# Fitting a nanobody to an IraD/Gp25-like protein

The surface our nanobody covers centres on a helix of its target, an IraD/Gp25-like domain-containing protein. Exposed valine, leucine and alanine side chains form a hydrophobic patch there, bordered by charged and polar residues.

Target: MVTIKDPIIEIEAGTALDSTAKEVYRNLQVLYNTVAGEQALDRDFGIDASILDHPQENAKVLLVAEYVRKTERYEPRASVARVEWTAGQSQDGTMTPKVVIELV

Starting nanobody: QVQLVETGGGLVQPGGSLRLSCTASGFSLSDYNSYWVRQAPGKGLEWLSGIDGRSGRTSYARSVKGRFTISRDNAKNTLYLQMNSLQPDDTAVYFCVKGREDEDDDIEEVYWGQGTQVTVSS

Here is the predicted structure of the unmutated complex.
Amino acid sequence: MVTIKDPIIEIEAGTALDSTAKEVYRNLQVLYNTVAGEQALDRDFGIDASILDHPQENAKVLLVAEYVRKTERYEPRASVARVEWTAGQSQDGTMTPKVVIELV
Amino acid sequence: QVQLVETGGGLVQPGGSLRLSCTASGFSLSDYNSYWVRQAPGKGLEWLSGIDGRSGRTSYARSVKGRFTISRDNAKNTLYLQMNSLQPDDTAVYFCVKGREDEDDDIEEVYWGQGTQVTVSS
């Protein structure tokens, strides 16, 4: 069984440090750390936890697609540039996605 | 018997173009989300682009947006990736992936093609 941890969010280099960037960062933290289906008024908000029931390589693909779609829907000031995967401490089967964000 | 078969890979010079094809059988592309994913030598999997099954809405990783175009032909049940302005960093095995339906179907499995090699070298 592979454990995928909550994502690290990184704003891509060259982005001006301003209140918009901080607001987008906080909004994405909430979005990416909410399980979809837990918000009664908007069951699509958040990340679909059933993705984690898939084998690791399938889960990675589905999860990237989920981050891209949910970011486009819920924080359109951001665009997912890429997702990087932290492999260095994964002897226990733990992987951490780093979601690299570009402000639009 | 779900099956995905990629074709169209090959050797191309920097700045060149290729079109990859992925013929699906055992399911209809219009019912499921589909993706292109690549794996460069010694690197992890990189999601590139997706197309929603029913809506046909497309999405792209920023690294390929504007250079790559995903499309499909539902009559031929074939997914395409048009790749323009190719650079050496685009060298990878490219996979076609069947994702899940947007509607709830908890049993749906993810399927991969065998991959097709794209090599960009001067």

All structures and binding effects here are computed, so take them as plausible estimates rather than measurements. Numbering is sequential along each chain, not by an antibody scheme.

At the start, the nanobody's framework residues Val37, Leu45, Trp47 and Trp112 lie along the target helix between Glu57 and Val68. Each candidate carries mutations in the nanobody's binding loops (CDRs) and is compared with the parent, the best design so far.

## Y35R and S59A

Problem: Tyr35 in CDR1 rests on target Val61 and Ala65, while Ser59 in CDR2 grazes target Val68 and Glu72. What do arginine and alanine do here?

Solution: The modelled interface deteriorates, and the candidate has no reliable placement. Putting a charge against the hydrophobic patch is a plausible cause, though S59A may contribute.

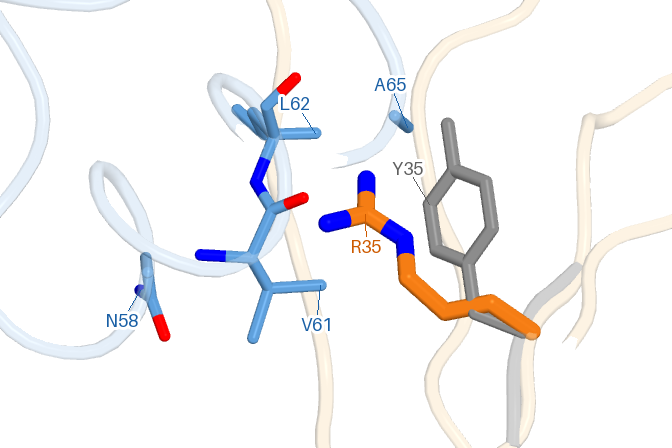
Y35R near target Val61, Leu62 and Ala65, with the old side chain gray, the new one orange and target residues blue. Only one of the repeated predictions is pictured each time, with dashes for its possible hydrogen bonds; the discussion ignores those that don't recur across predictions.

## D52E, G99Y and D105Y

Problem: Asp52 in CDR2 and Asp105 in CDR3 make no lasting contact, and Gly99 in CDR3 just brushes target Leu62. What follows when all three grow?

Solution: The modelled interface improves, and this candidate becomes the parent. In a shifted pose, Glu52 forms a salt bridge with target Arg69, and Tyr99 meets target Leu62. Tyr105 covers target loop residues Ala36, Gly37, Arg43 and Asp44, hydrogen-bonding to the Asp44 backbone. Together, these longer side chains probably outweigh the bonds that binder Arg100 loses with target Asp48 and Ser50.

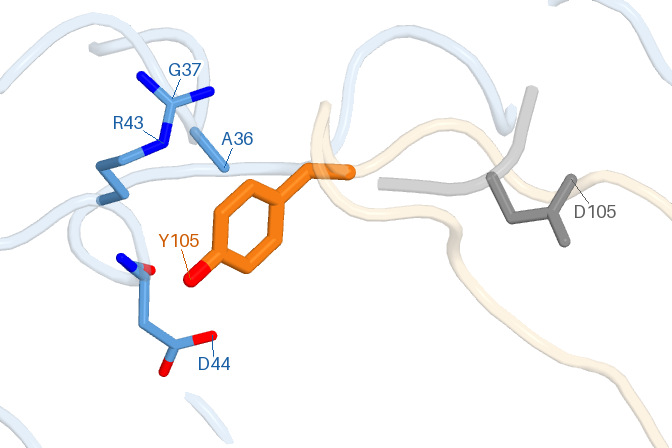
D105Y beside target Ala36, Gly37, Arg43 and Asp44.

## S59T and E101Y

Problem: Ser59 skims target Val68 and Glu72, and Glu101 in CDR3 sits near the like charges of target Asp48 and Glu66. How do threonine and tyrosine fare?

Solution: They are expected to reduce affinity sharply, and no dependable pose emerges. Removing a repulsion ought to help, so the contacts leave this unexplained.

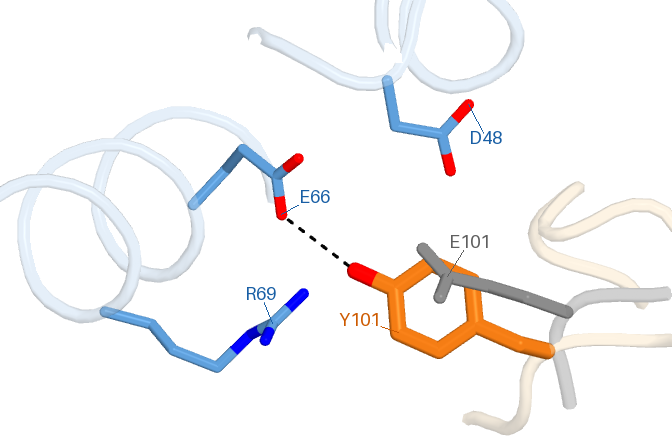
E101Y with target Asp48, Glu66 and Arg69.

## S59P and Y105F

Problem: Ser59 lies at the edge of the interface, and Tyr105 bonds to the backbone of target Asp44. What happens with proline and phenylalanine?

Solution: The modelled interface deteriorates greatly, leaving the pose uncertain. Phenylalanine lacks tyrosine's hydrogen-bonding hydroxyl and proline constrains the backbone, so either could be responsible.

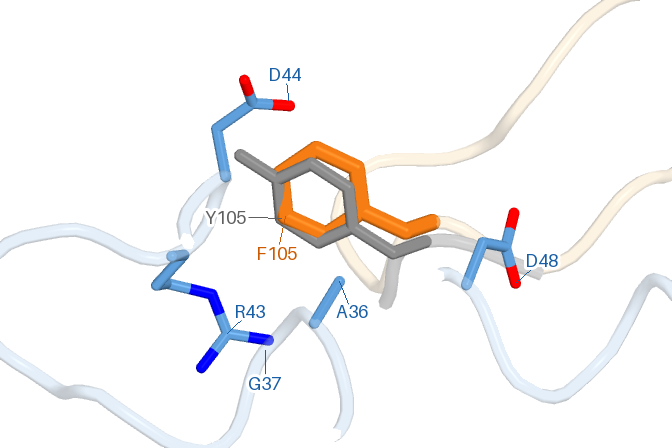
Y105F among target Ala36, Gly37, Arg43, Asp44 and Asp48.

## E52T

Problem: Glu52 pairs with target Arg69. What does threonine do in its place?

Solution: This mutation alone is expected to reduce affinity greatly. The nanobody finds no settled position, probably because short, neutral threonine cannot keep the salt bridge.

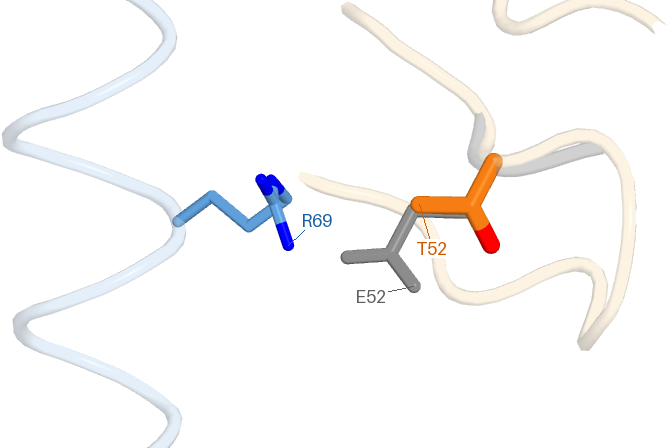
E52T next to target Arg69.

## E52R and D106E

Problem: Glu52, the partner of target Arg69, now becomes arginine, while Asp106 in CDR3, which leans on target Ser50, lengthens. What do you predict?

Solution: The modelled interface deteriorates severely, with no trustworthy pose. Two facing arginines would likely repel, although the share of D106E is unknown.

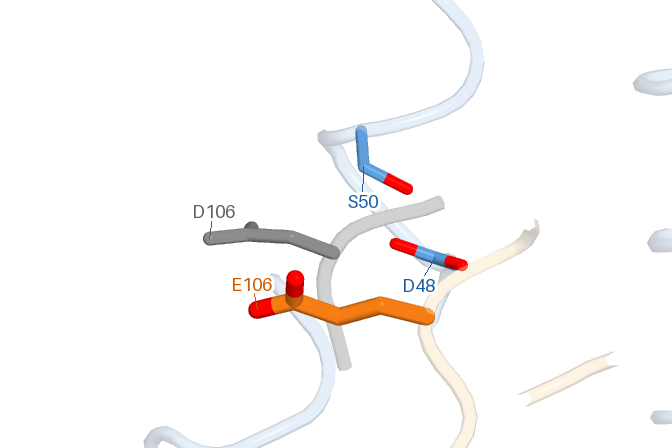
D106E near target Asp48 and Ser50.

## S30E, T58K and Y105D

Problem: Ser30 in CDR1 has no regular partner, Thr58 in CDR2 grazes target Glu72, and Tyr105 covers the target's loops. What if each takes a charge?

Solution: We expect much reduced affinity, and the candidate cannot be placed reliably. Losing the aromatic ring may matter, but its effect is not isolated.

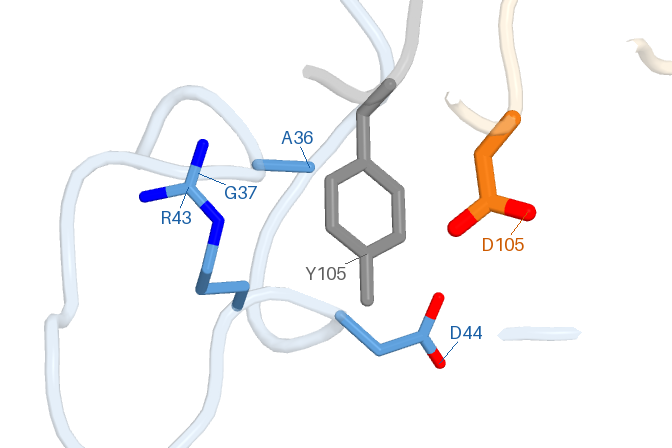
Y105D with target Ala36, Gly37, Arg43 and Asp44.

## Y35F, Y105D and V110W

Problem: Tyr35 now rests on target Leu62 and Ala65, Tyr105 lies on the target's loops, and Val110 in CDR3 brushes target His54. How does redistributing the aromatic side chains play out?

Solution: The modelled interface deteriorates badly, and no clear pose remains. A new ring at 110 apparently cannot offset the changes to both tyrosines, and may itself crowd the site.

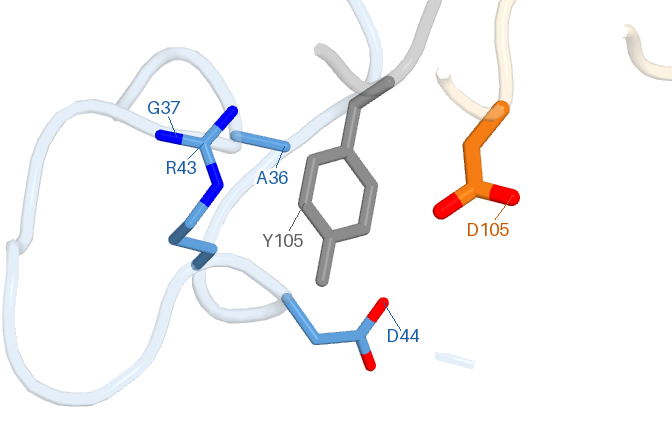
Y105D against target Ala36, Gly37, Arg43 and Asp44.

## Y35G and Y105A

Problem: Tyr35 touches the target's helix and Tyr105 its loops. What if both become small?

Solution: The pair is expected to reduce affinity steeply. The placement turns doubtful, presumably because two separate patches lose their cover.

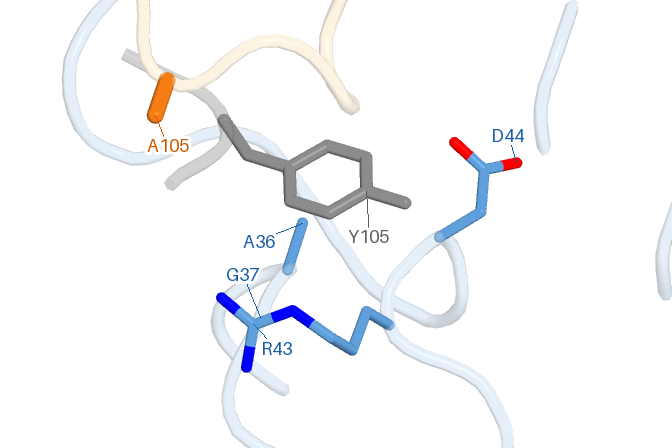
Y105A by target Ala36, Gly37, Arg43 and Asp44.

## E103D and E108N

Problem: In CDR3, Glu103 only just reaches target Arg43, and Glu108 has no stable contact. What comes of shortening both and neutralising the second?

Solution: The modelled interface improves greatly, giving a new parent. Asp103 makes a backbone hydrogen bond to target Arg43, and Asn108 hydrogen-bonds to target Ser50 and His54. Farther off, binder Tyr35 bonds to target Arg69, and binder Arg62 to target Ser79. A compact amide that both donates and accepts hydrogen bonds may suit this polar rim, but the two mutations share the credit.

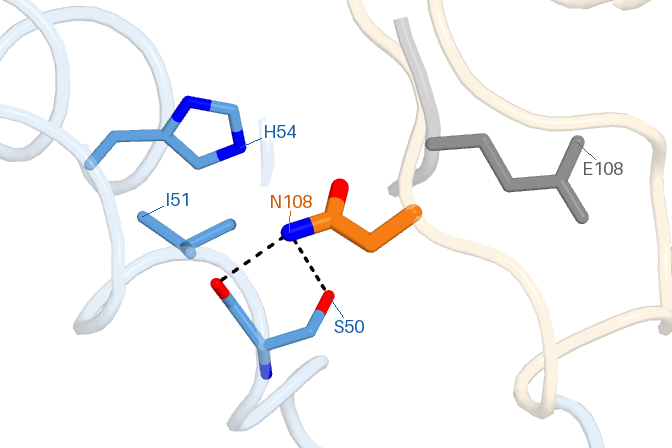
E108N beside target Ser50, Ile51 and His54.

## Y105D and N108D

Problem: Tyr105 now hydrogen-bonds to target Asp44 and Lys70, and Asn108 to target Ser50 and His54. How do two aspartates compare?

Solution: They are expected to reduce affinity. Neither holds a steady contact, and binder Arg100 no longer rests against target Asp48. The target's acidic Asp44 and Asp48 may disfavor extra negative charge nearby.

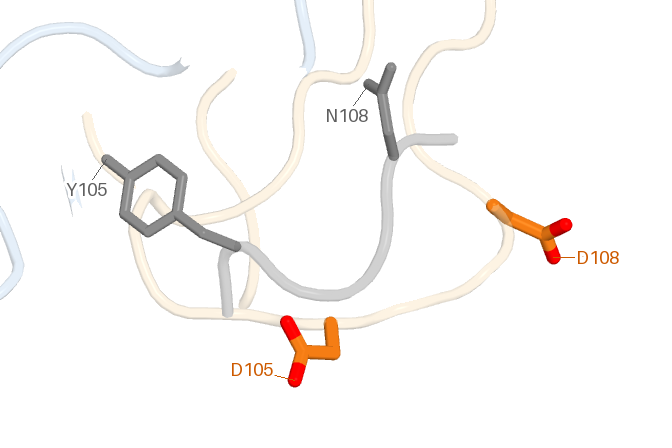
Y105D and N108D, with no target residue close enough to draw.

## Y105K, N108A and V110W

Problem: Tyr105 lies against target Asp44 and Asp48, Asn108 bonds to target Ser50 and His54, and Val110 touches target His54 and Leu62. What do lysine, alanine and tryptophan bring?

Solution: The modelled interface deteriorates markedly, without a credible pose. Any attraction between lysine and the target's acids seems too little to compensate for the lost ring, lost amide and added bulk.

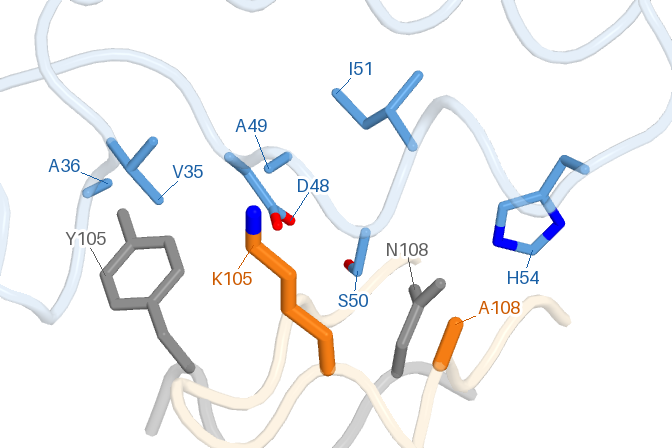
Y105K and N108A near target Ala36, Asp48, Ser50 and His54.

## Y99F, R100E and Y105P

Problem: Tyr99 bonds to target Asp48 and touches Ile51. Arg100 pairs with the same aspartate and bonds to target Ser50, while Tyr105 covers the adjoining loops. How does the candidate respond when all three change?

Solution: Predicted affinity is greatly reduced, and the pose is unresolved. One likely factor is that target Asp48 loses its bonding partners and faces a like charge instead.

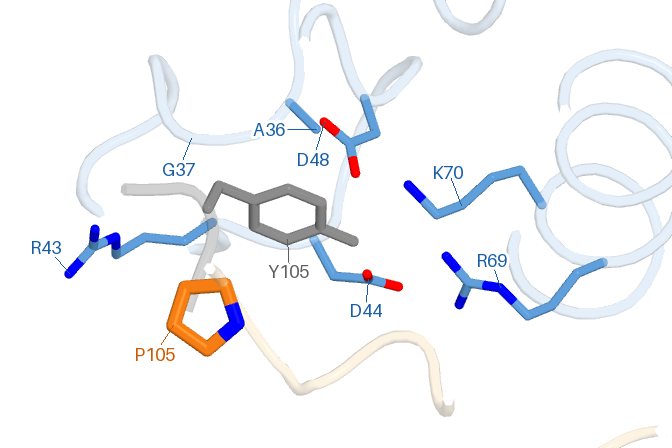
Y105P among target Ala36, Arg43, Asp44, Asp48 and Lys70.

## V110Y

Problem: Val110 sits against target His54 and Leu62. What does a tyrosine do there?

Solution: The modelled interface deteriorates greatly. Tyr110 touches target His54 and gains a hydrogen bond to target Asn58, but the pose shifts and binder Tyr35 loses target Arg69. The larger ring seems to gain its contact by displacing others.

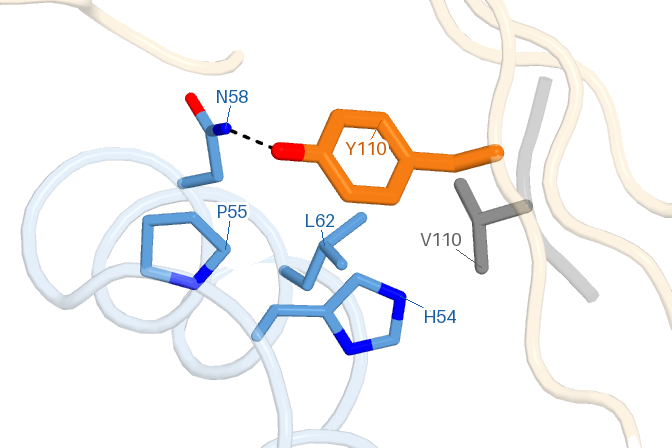
V110Y with target His54, Pro55, Asn58 and Leu62.

## Y35G, R57E and R100Y

Problem: Tyr35 contacts target Leu62, Ala65 and Arg69, Arg57 in CDR2 lies near the like charge of target Arg73, and Arg100 pairs with target Asp48. Where does the balance fall?

Solution: These mutations are expected to reduce affinity strongly, and no firm placement appears. Losing a ring and a salt bridge probably outweighs any relief of repulsion.

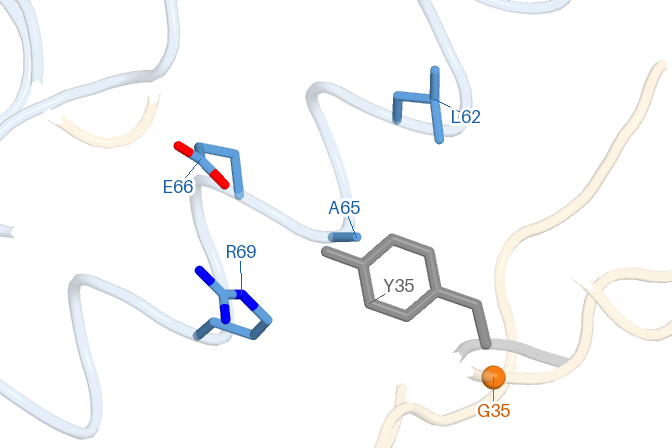
Y35G beside target Leu62, Ala65, Glu66 and Arg69.

## D103S

Problem: Asp103 makes a backbone hydrogen bond to target Arg43. What happens with serine?

Solution: The modelled interface deteriorates sharply. Ser103 keeps no lasting contact, and binder Tyr35 and Arg62 lose their bonds to target Arg69 and Ser79, respectively. Serine has the same backbone, so aspartate may act indirectly by shaping CDR3.

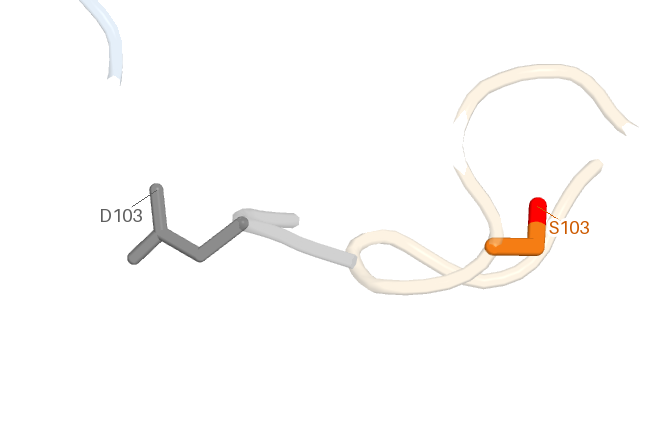
D103S, with no target residue near enough to show.

## N33I

Problem: Asn33 in CDR1 makes glancing contact with target Arg69. How does hydrophobic isoleucine compare?

Solution: It is expected to enhance affinity, and the candidate becomes the parent. Ile33 still only grazes Arg69. Binder Arg100 gains a salt bridge to target Asp44, but loses its bond to target Ser50 and approaches the target's positive Arg69 and Lys70. Binder Tyr99 leaves target Leu62. These mixed changes do not clearly explain the gain.

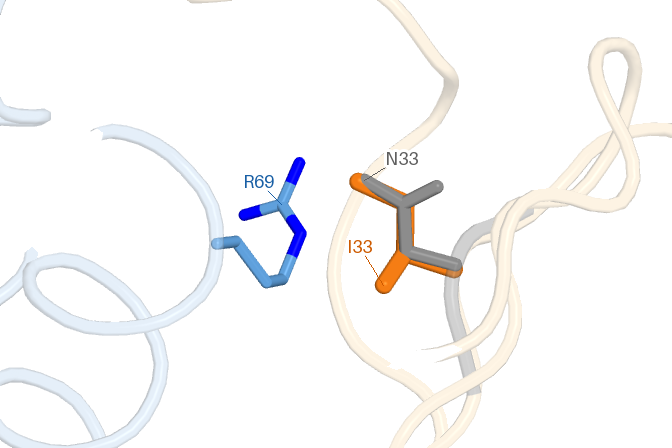
N33I near target Arg69.

## Y35T, Y99R and Y105H

Problem: Tyr35 bonds to target Arg69, Tyr99 to target Asp48, and Tyr105 to target Asp44 and Lys70. What do other polar residues make of these sites?

Solution: The modelled interface deteriorates heavily, and the pose becomes unreliable. Polarity alone seemingly cannot replace tyrosine's combination of broad ring and hydroxyl, though the three effects cannot be separated.

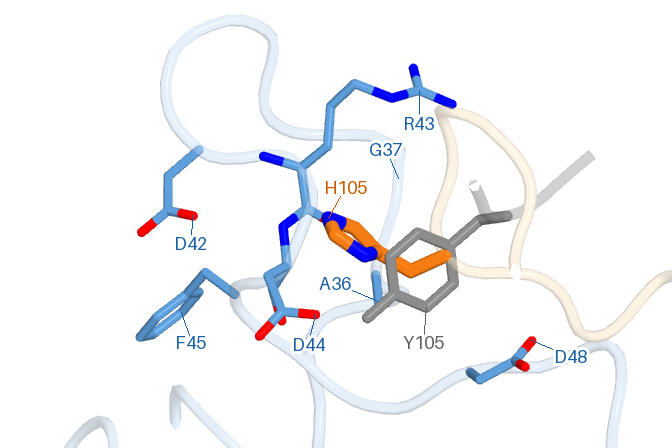
Y105H with target Ala36, Gly37, Arg43, Asp44 and Asp48.

## The resulting design

The best design carries N33I, D52E, G99Y, E103D, D105Y and E108N. Its modelled interface is much improved over the start and is predicted with confidence.

Sequence: QVQLVETGGGLVQPGGSLRLSCTASGFSLSDYISYWVRQAPGKGLEWLSGIEGRSGRTSYARSVKGRFTISRDNAKNTLYLQMNSLQPDDTAVYFCVKYREDDDYDINEVYWGQGTQVTVSS

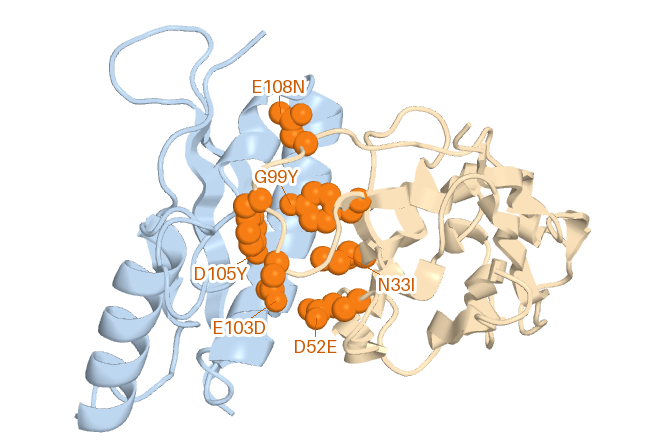
The whole complex, with the target pale blue, the nanobody pale orange and side chains that differ from the start as orange spheres.

## What this target wants

The predictions favor a hydrophobic framework face on the target helix, supplied by binder Val37, Leu45, Trp47 and Trp112, with binder Arg62 pairing with target Glu102 at the edge. Target Arg69 is best served by tyrosine at binder position 35 and a long acidic side chain at 52. Isoleucine is favored at 33, for unclear reasons.

In CDR3, the predictions favor tyrosines at 99 and 105 and arginine at 100, all gathered around target Asp44 and Asp48, plus a neutral amide at 108 beside target Ser50 and His54. These preferences, like that for Tyr35, rest on combined mutations. Single mutations support Ile33, Glu52, Asp103 and the compact Val110.

The predictions argue against stripping the interface tyrosines, removing the acid at 52 or 103, placing acids at 105 and 108, and putting a bulky aromatic at 110, even one that adds a hydrogen bond.